Sequence variants of an antibody Fv modelled against a BolA family transcriptional regulator

The target was a BolA family transcriptional regulator from Gammaproteobacteria.

Target sequence: MLDKNIKKILEDNINEAVVEVTGDGSKYTVKIISDVFTGKSKLARHKIIYSYLNKYIQSGEIHALTIISMTKNEISDYS

Starting heavy (HC) and light (LC) chains, each numbered sequentially: VH: EVKLLESGPGLVQPSQTLSLTCTVSGFSLTSYDVSWVRQPPGKGLEWIAAILWDGDKQYNSALKSRLSINRDTSKSQVFLKMNSLQTEDTAIYFCTREDKPINFYYWGPGTMVTVSS VL: DIQMTQSPPSLSASLGDKVTITCQASQDIYLNLAWYQQKPGKAPRQLIRYASTLSLGTPSRFSGSGSGRDFSFSISNVASEDIASYYCLQDLDKYTFGAGTKLEIK

Backbone model:
């Protein structure tokens, strides 16, 4: 349930984002592909994603969050 | 209890080097980022430098050529040096801790630095 | 570095008024914006983070909104204890404060 909400929030707010969310109800992994990440450090990418998920983190609904962010060009590095 | 405390020379002359120390307690420097923020009298806040939990350093681009930030994690101290001081560097200097995912929540009381001939 | 343009530089309000302060970022900062209050002789205090989330102990008459490049901060029902300077802060890439807004009560 929360995984669908996370996916929707990120895809609605990050341009052309393709998001996969996996989780166990408290710990979530977010894989996100968007070219908005081009030229951005891992720290900056993390801050972009956290800025949209902060309410869930503060409420305790997300206990732990792992972020894997990539551009379209970076996808081939993970295949 | 989280505390940060700045110490510095108070009065310095132009062209000299400023050396500031932030002594922290209640947390480890290897777990949190620490920043320096200054405020000239009657003016606004200006972020100047940070040292991150992993030791990475960030500087305000306008000041970077004159700045050096370092730390001693065993002594719980963060150090800021600023070369080639000018009167415009007169300010209260604060150190502050970044609480991820929150930004600056804990601040020191600040230390006044006056650059005057 | 990312620039923050804050306006107005000062405000004068009566008790009970609503006041609004704005910040504009030089590039998209998403929701990576906080609002700080600073009273004379004191360190700044965070009121709002992530553009709209109230920090611990912030009265509900404070609010924030916006995303991307354009952000607003409002105080409803201005009280005498709200006499302070207010700053936005971007934290997407390094840190940049806005120039500040001084609030005075008539």
């Amino acid at each position: 349930m929360l995984d669908k909400n996370i996916k929707k929030i990120l895809e609605d707010n990050i341009n052309e984002a393709v998001v996969e969310v996996t989780g166990d109800g408290s710990k979530y992994t977010v894989k996100i592909i968007s070219d908005v990440f081009t030229g951005k450090s891992k720290l900056a990418r993390h801050k972009i994603i956290y800025s949209y998920l902060n309410k869930y983190i503060q409420s305790g609904e997300i206990h732990a969050l792992t972020i894997i962010s990539m551009t379209k060009n970076e996808i081939s590095d993970y295949s | 209890e989280v505390k940060l405390l700045e110490s510095g020379p108070g009065l310095v002359q132009p062209s000299q080097t400023l050396s500031l120390t932030c002594t922290v307690s209640g947390f480890s420097l290897t777990s949190y980022d620490v920043s320096w923020v200054r405020q000239p009298p009657g003016k606004g806040l200006e972020w100047i430098a940070a040292i991150l939990w992993d030791g990475d350093k960030q500087y305000n681009s306008a000041l970077k050529s004159r700045l050096s930030i370092n730390r001693d994690t065993s002594k719980s101290q963060v150090f800021l040096k600023m070369n080639s001081l000018q009167t415009e560097d007169t300010a209260i200097y604060f150190c502050t801790r970044e609480d991820k995912p929150i930004n600056f929540y804990y601040w020191g009381p600040g230390t006044m630095v006056t650059v005057s001939s | 570095d990312i620039q923050m343009t804050q306006s107005p530089p000062s405000l004068s309000a009566s008790l009970g008024d609503k006041v609004t302060i704005t910040c504009q970022a030089s590039q998209d900062i998403y929701l990576n914006l906080a609002w700080y209050q600073q009273k004379p002789g004191k360190a700044p205090r965070q009121l709002i983070r992530y553009a709209s989330t109230l920090s611990l102990g912030t009265p509900s008459r404070f609010s924030g909104s916006g995303s991307g490049r354009d952000f607003s901060f409002s105080i409803s029902n201005v009280a005498s204890e709200d006499i302070a300077s207010y700053y936005c802060l971007q934290d997407l890439d390094k840190y940049t404060f806005g120039a500040g807004t001084k609030l005075e009560i008539k």

All structures and binding outcomes described here were predicted by computation, not measured.

Variant 1 was HC F104L/LC D91F. HC F104 had no steady target contact, and LC D91 made a backbone hydrogen bond to target K47. Predicted binding was greatly improved over the starting design, and the variant became the running best. LC F91 kept the hydrogen bond and HC L104 gained no contact, so the contacts did not explain the result, and neither change could be credited alone.

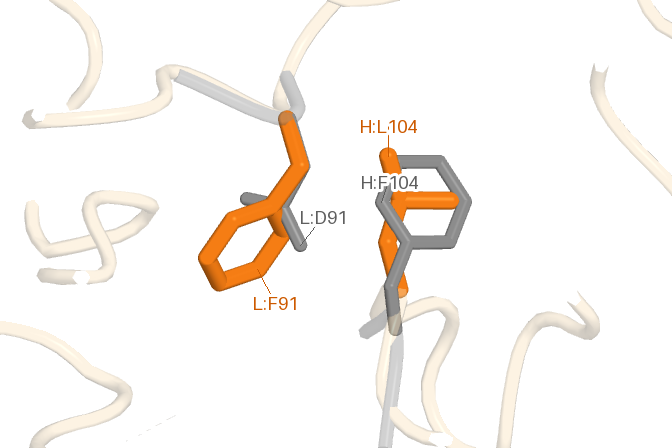
LC D91F and HC F104L, with old side chains gray and new ones orange; target residues, blue in close-ups, are too distant to appear here. Only one of the repeated predictions is pictured each time, with dashes for its possible hydrogen bonds; the description keeps to bonds found in a majority of the models.

Variant 2 was LC Y30M/R49N. Y30, in CDR-L1, packed against target I48 and Y52, while framework residue R49 grazed target Q58. The pair came out far behind the running best in the prediction. The complex could not be modelled with confidence, which left the new contacts unknown. Exchanging a rigid ring for flexible methionine may have cost packing, although the framework change could also have contributed.

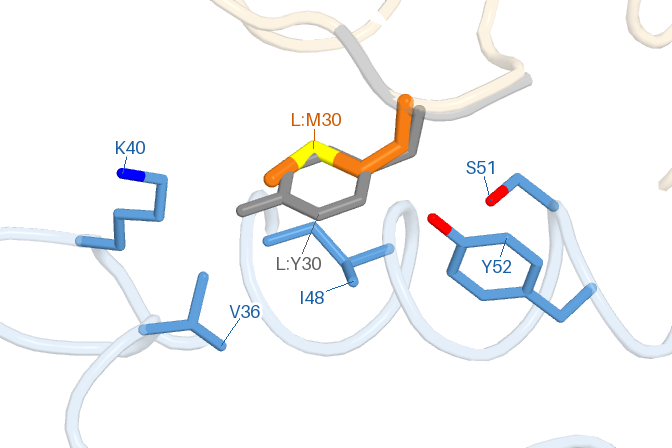
LC Y30M with target V36, K40, I48, S51 and Y52.

Variant 3, LC Y30R/F91L, replaced the tyrosine lying against target I48 and Y52 and the phenylalanine with the backbone hydrogen bond to target K47. It was predicted to destabilize the complex strongly and was dropped. No reliable binding pose emerged. A charged arginine would plausibly suit the nonpolar I48 side chain poorly, but its effect could not be separated from that of F91L.

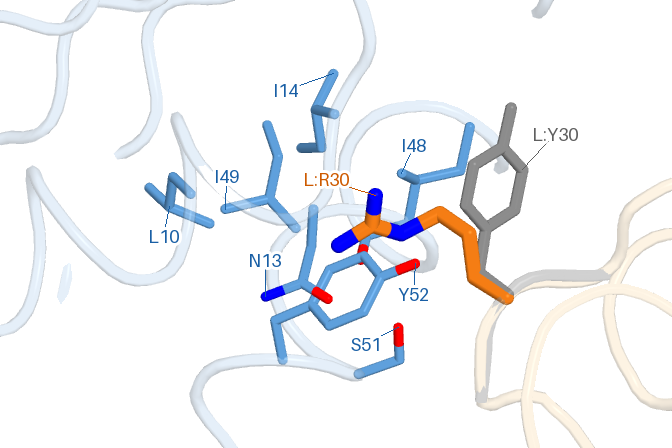
LC Y30R laid onto the earlier design's pose, with target residues including I48, I49, S51 and Y52.

Variant 4, LC Y30T/Y50R, changed two tyrosines. LC Y30 touched target I48 and Y52, and LC Y50, in CDR-L2, rested against target S51 and N54. Predicted binding was sharply reduced, and both tyrosines were kept. The placement of this Fv was uncertain. One possible cause was the loss of two broad rings that could lie along the target's helical surface.

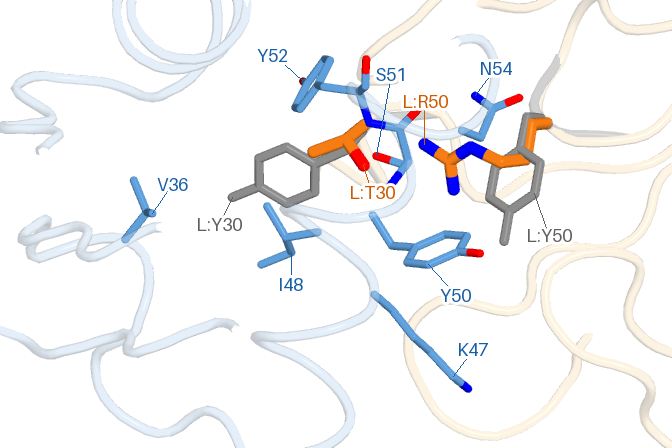
LC Y30T/Y50R laid onto the earlier design's pose, with target residues including I48, S51, Y52 and N54.

Variant 5 was LC Y30H/L31N/F91I. Y30 contacted target I48 and Y52, L31 contacted target S51 and Y52, and F91 had the backbone hydrogen bond to target K47. The variant fell far behind in the prediction and was set aside. All those contacts persisted, while LC H30 added a hydrogen bond to target Y52 and HC P101 met target I57. The contacts therefore did not account for the loss. The more polar residues at LC 30 and 31 may have been costlier to remove from water.

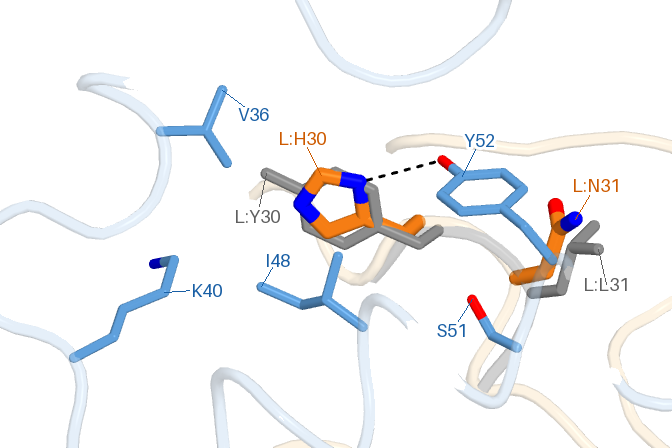
LC Y30H/L31N with target V36, K40, I48, S51 and Y52.

Variant 6 carried HC P101F in CDR-H3. The proline had touched target Y50 in the starting model but had no steady contact in the running best. The change was predicted to stabilize the complex and was carried forward. HC F101 packed against target Y50 and I57, suggesting that the larger ring reached nonpolar surface that proline could not engage consistently.

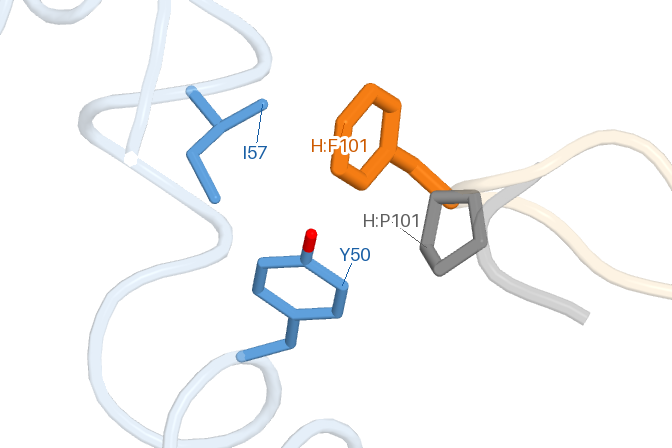
HC P101F with target Y50 and I57.

Variant 7 was LC Y30V/R49T. In the running best, Y30 lay against target I48 and Y52, and R49 formed a hydrogen bond to target Q58. Predicted binding was greatly reduced, and neither change was kept. V30 still reached both partners, but T49 only brushed Q58, and LC N32 lost a hydrogen bond to the backbone of target K47. Both shorter side chains may have fitted less well, in proportions that could not be resolved.

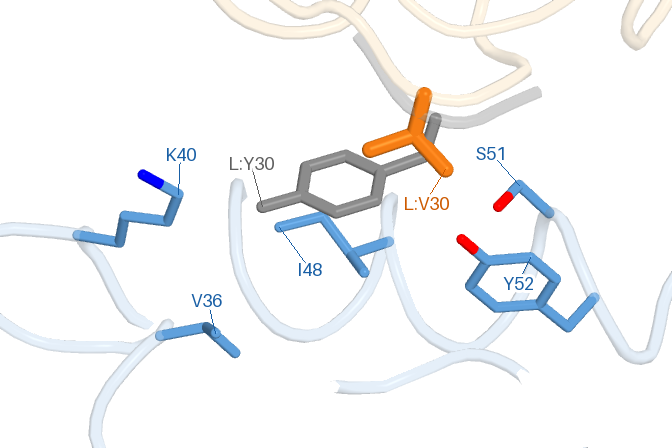
LC Y30V with target V36, K40, I48, S51 and Y52.

Variant 8, LC T53L, changed a CDR-L2 threonine in light contact with target N54, K55 and Q58. It came out behind in the prediction and was not adopted. L53 retained only a glancing contact with N54. A small hydroxyl-bearing residue probably suited this polar patch better than leucine did.

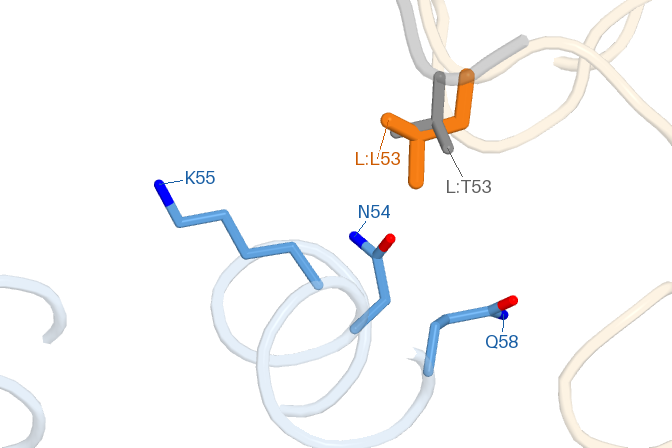
LC T53L with target N54, K55 and Q58.

Variant 9 was LC N32H. This CDR-L1 asparagine packed against target K47 and formed a hydrogen bond to its backbone. The change was predicted to destabilize the complex severely, and asparagine was retained. There was no dependable model of the new contacts. The bulkier histidine ring may have been hard to accommodate so near the target's main chain.

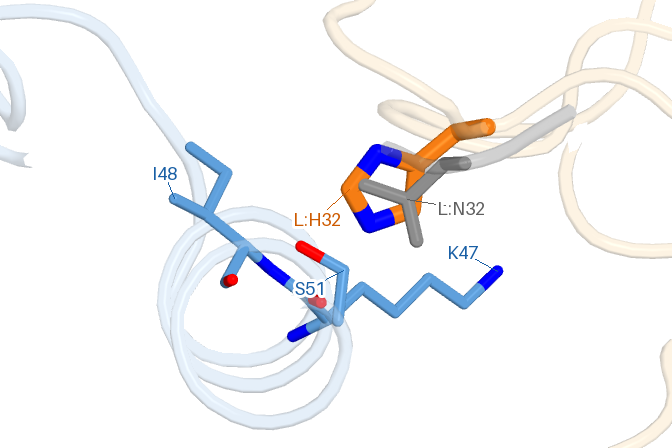
LC N32H with target K47, I48 and S51.

Variant 10, LC T53Y, replaced the threonine that skimmed target N54, K55 and Q58. Predicted binding was much reduced, leaving the running best in place. Y53 packed against N54 and K55, and HC K100 gained packing and a hydrogen bond with target Y50. These additions did not explain the outcome. As with leucine, a larger side chain may have shielded polar target groups from water without compensating them.

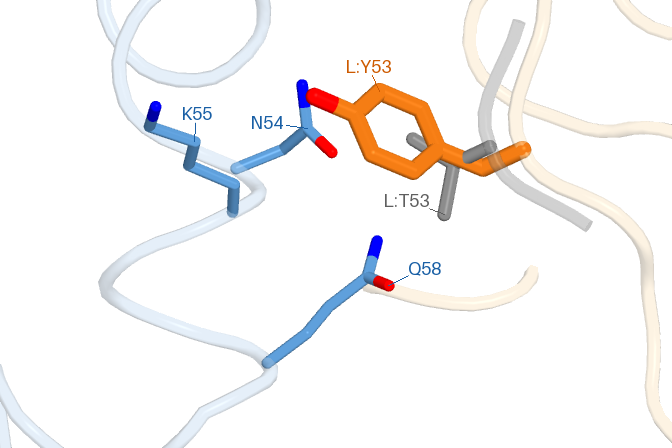
LC T53Y with target N54, K55 and Q58.

Variant 11 was LC L31V/R49Q/S52T. L31 sat against target S51 and Y52, R49 was hydrogen-bonded to target Q58, and LC S52 had no steady contact. The combination came out far behind in the prediction and was discarded. V31 kept its partners, but neither Q49 nor T52 engaged the target. LC Y30 also lost contact with target Y52, and LC N32 lost its hydrogen bond to target K47. A shift in CDR-L1 packing and the missing Q58 bond were both plausible contributors.

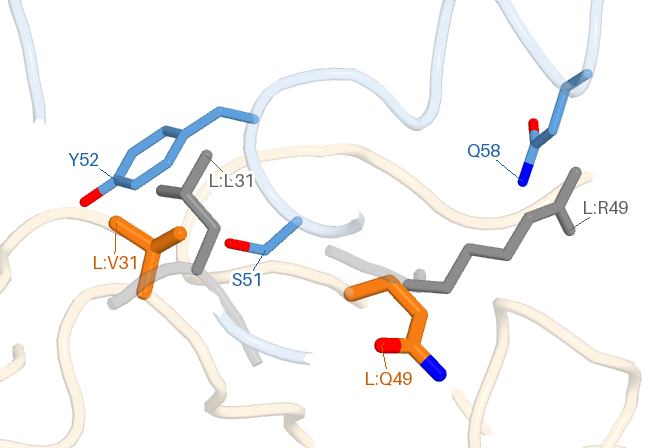
LC L31V/R49Q with target S51, Y52 and Q58.

Variant 12 combined HC L52E/F101Y with LC N32D. HC L52 had no steady contact, HC F101 touched target Y50 and I57, and LC N32 packed against target K47 and bonded to its backbone. Predicted binding was steeply reduced, and the running best stood. No trustworthy pose was obtained. Aspartate lacks asparagine's side-chain hydrogen bond donor, which may have mattered, but any of the three changes could have been responsible.

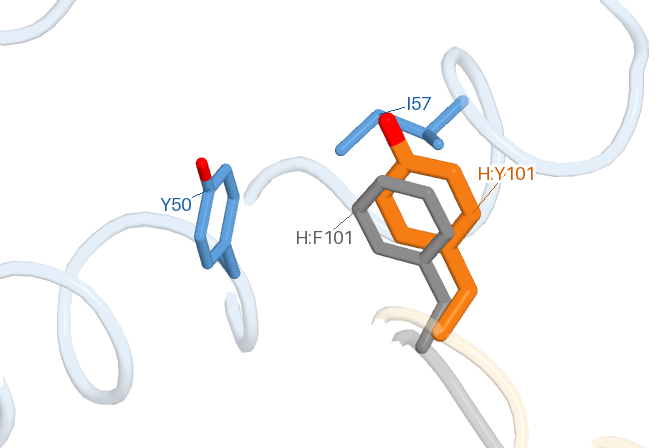
HC F101Y with target Y50 and I57.

Variant 13, HC N103G, changed a CDR-H3 residue with no steady target contact. Predicted binding was essentially unchanged, and the change was not carried forward. G103 made no steady contact either. HC F101 exchanged target I57 for target L43 and K47, while LC R49 lost its hydrogen bond to target Q58. Glycine may have let the loop rearrange, with gains and losses roughly cancelling.

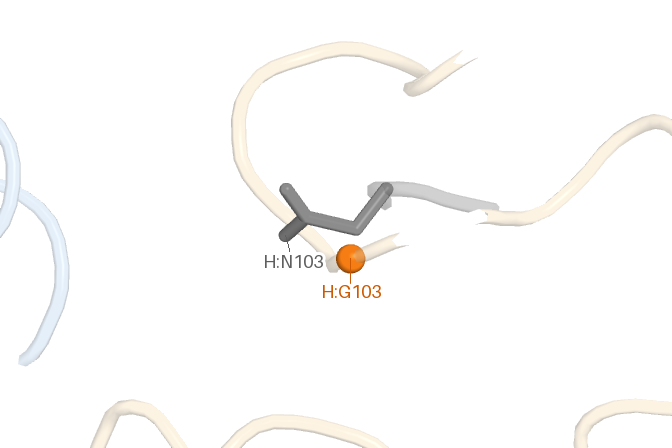
HC N103G, with no target residue near enough to be drawn.

Variant 14, LC Y30M/Y50Q, replaced the ring on target I48 and Y52 and the ring on target S51 and N54. It was predicted to destabilize the complex greatly and was dropped. The binding pose was again uncertain. As in variant 4, the result suggested that at least one of these rings supplied important packing.

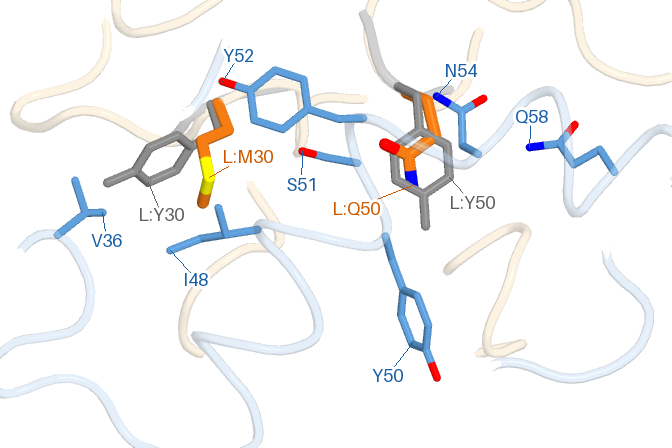
LC Y30M/Y50Q laid onto the earlier design's pose, with target residues including I48, S51, Y52 and N54.

Variant 15, LC N32T, changed the asparagine that touched target K47 and bonded to its backbone. Predicted binding was reduced, so asparagine stayed. T32 kept the packing without the hydrogen bond, and HC K100 gained contact with target Y50. Threonine's shorter, branched side chain probably matched this site less well than the amide.

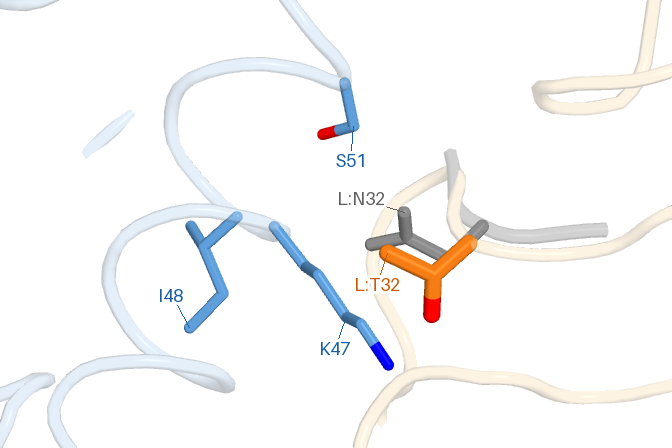
LC N32T with target K47, I48 and S51.

Variant 16 combined HC Y105E with LC Y30F/S55D. Of the three old residues, only LC Y30 had steady contacts, with target I48 and Y52. The variant came out ahead in the prediction and became the running best. F30 preserved that packing, suggesting that the tyrosine hydroxyl was dispensable. HC E105 and LC D55 made no steady contact, and LC N32 lost its hydrogen bond to target K47, so the contacts did not explain the gain. The added negative charges may have attracted the site's lysines from a distance, but no change was tested alone.

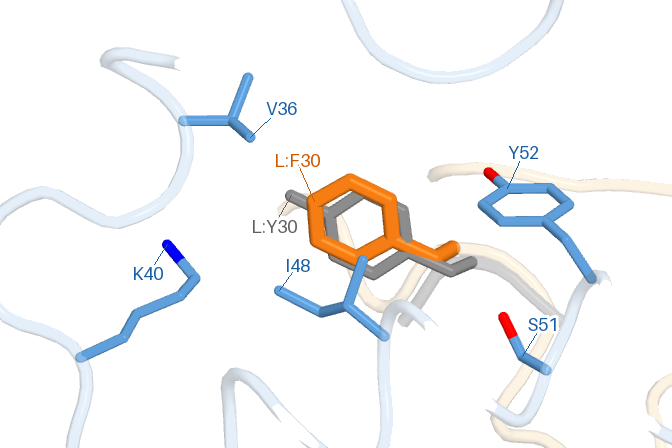
LC Y30F with target V36, K40, I48, S51 and Y52.

Variant 17, HC K100G, replaced a CDR-H3 lysine with no steady target contact. It was predicted to destabilize the complex and was not kept. G100 also lacked contacts, although HC I102 now touched target K47 and LC F30 reached target V36. These gains did not explain the decline; glycine may have made the loop more flexible and costlier to order on binding.

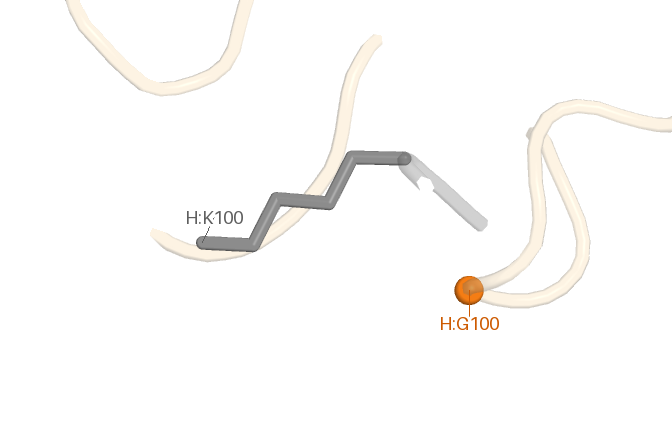
HC K100G, with the old binder laid onto the new pose and no target residue near enough to be drawn.

Variant 18 was HC K100G/LC F30Y. The lysine had no steady partner, and the phenylalanine lay against target I48 and Y52. The pair came out behind in the prediction, and the running best was retained. Y30 kept the same partners, G100 had none, and LC N32 regained its hydrogen bond to target K47. Because K100G alone had also reduced predicted binding, it was the likelier cause, and restoring tyrosine did not offset it.

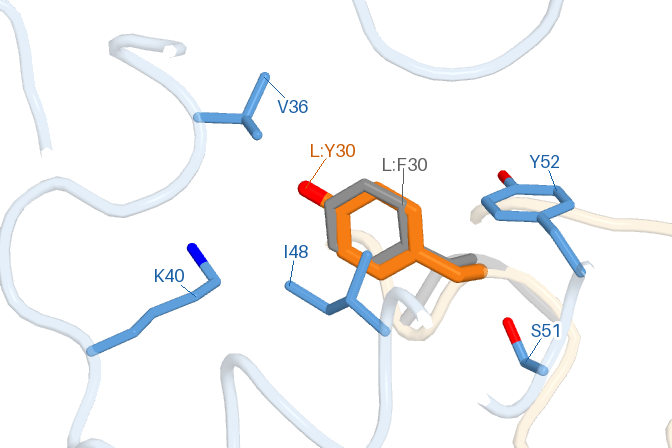
LC F30Y with target V36, K40, I48, S51 and Y52.

The best design overall was variant 16, which carried HC P101F/F104L/Y105E and LC Y30F/S55D/D91F. Its predicted binding was greatly improved over the starting design, and its interface was modelled with confidence.

Final sequences: VH: EVKLLESGPGLVQPSQTLSLTCTVSGFSLTSYDVSWVRQPPGKGLEWIAAILWDGDKQYNSALKSRLSINRDTSKSQVFLKMNSLQTEDTAIYFCTREDKFINLEYWGPGTMVTVSS VL: DIQMTQSPPSLSASLGDKVTITCQASQDIFLNLAWYQQKPGKAPRQLIRYASTLDLGTPSRFSGSGSGRDFSFSISNVASEDIASYYCLQFLDKYTFGAGTKLEIK

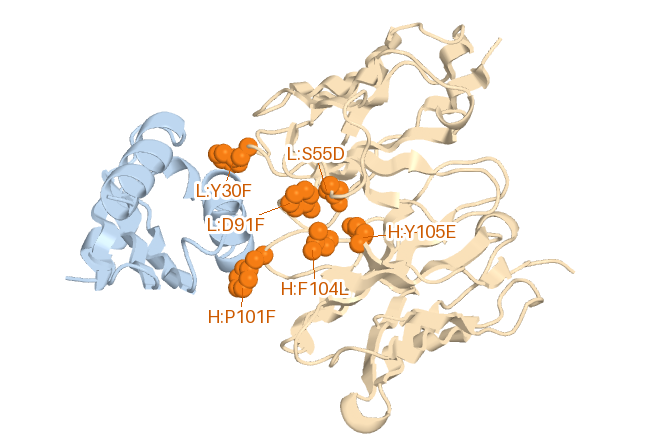
The whole final complex, with the target pale blue, the binder pale orange and side chains that differ from the start as orange spheres.

Taken together, the predictions favored a light-chain interface on a largely helical face of the target. It was carried by an aromatic ring, phenylalanine or tyrosine, at LC 30 against target I48 and Y52, leucine at LC 31 against target S51 and Y52, asparagine at LC 32 against target K47, and tyrosine at LC 50 against target S51 and N54. LC F91 made the backbone hydrogen bond to target K47, and LC L92, which was never varied, covered target A44 and I48. Among these positions, only the preference at LC 32 was isolated by single changes, and its hydrogen bond was absent from the final model.

Around this core, the predictions favored phenylalanine over proline at HC 101, although its packing on target Y50 and I57 was not among the final model's steady contacts. They also favored keeping LC R49 and T53, and accommodated acidic residues at HC 105 and LC 55. They disfavored bulky residues at LC 53, histidine or threonine at LC 32, glycine at HC 100, and every tested combination with something other than phenylalanine or tyrosine at LC 30. Added contacts alone were a poor guide to improved predicted binding.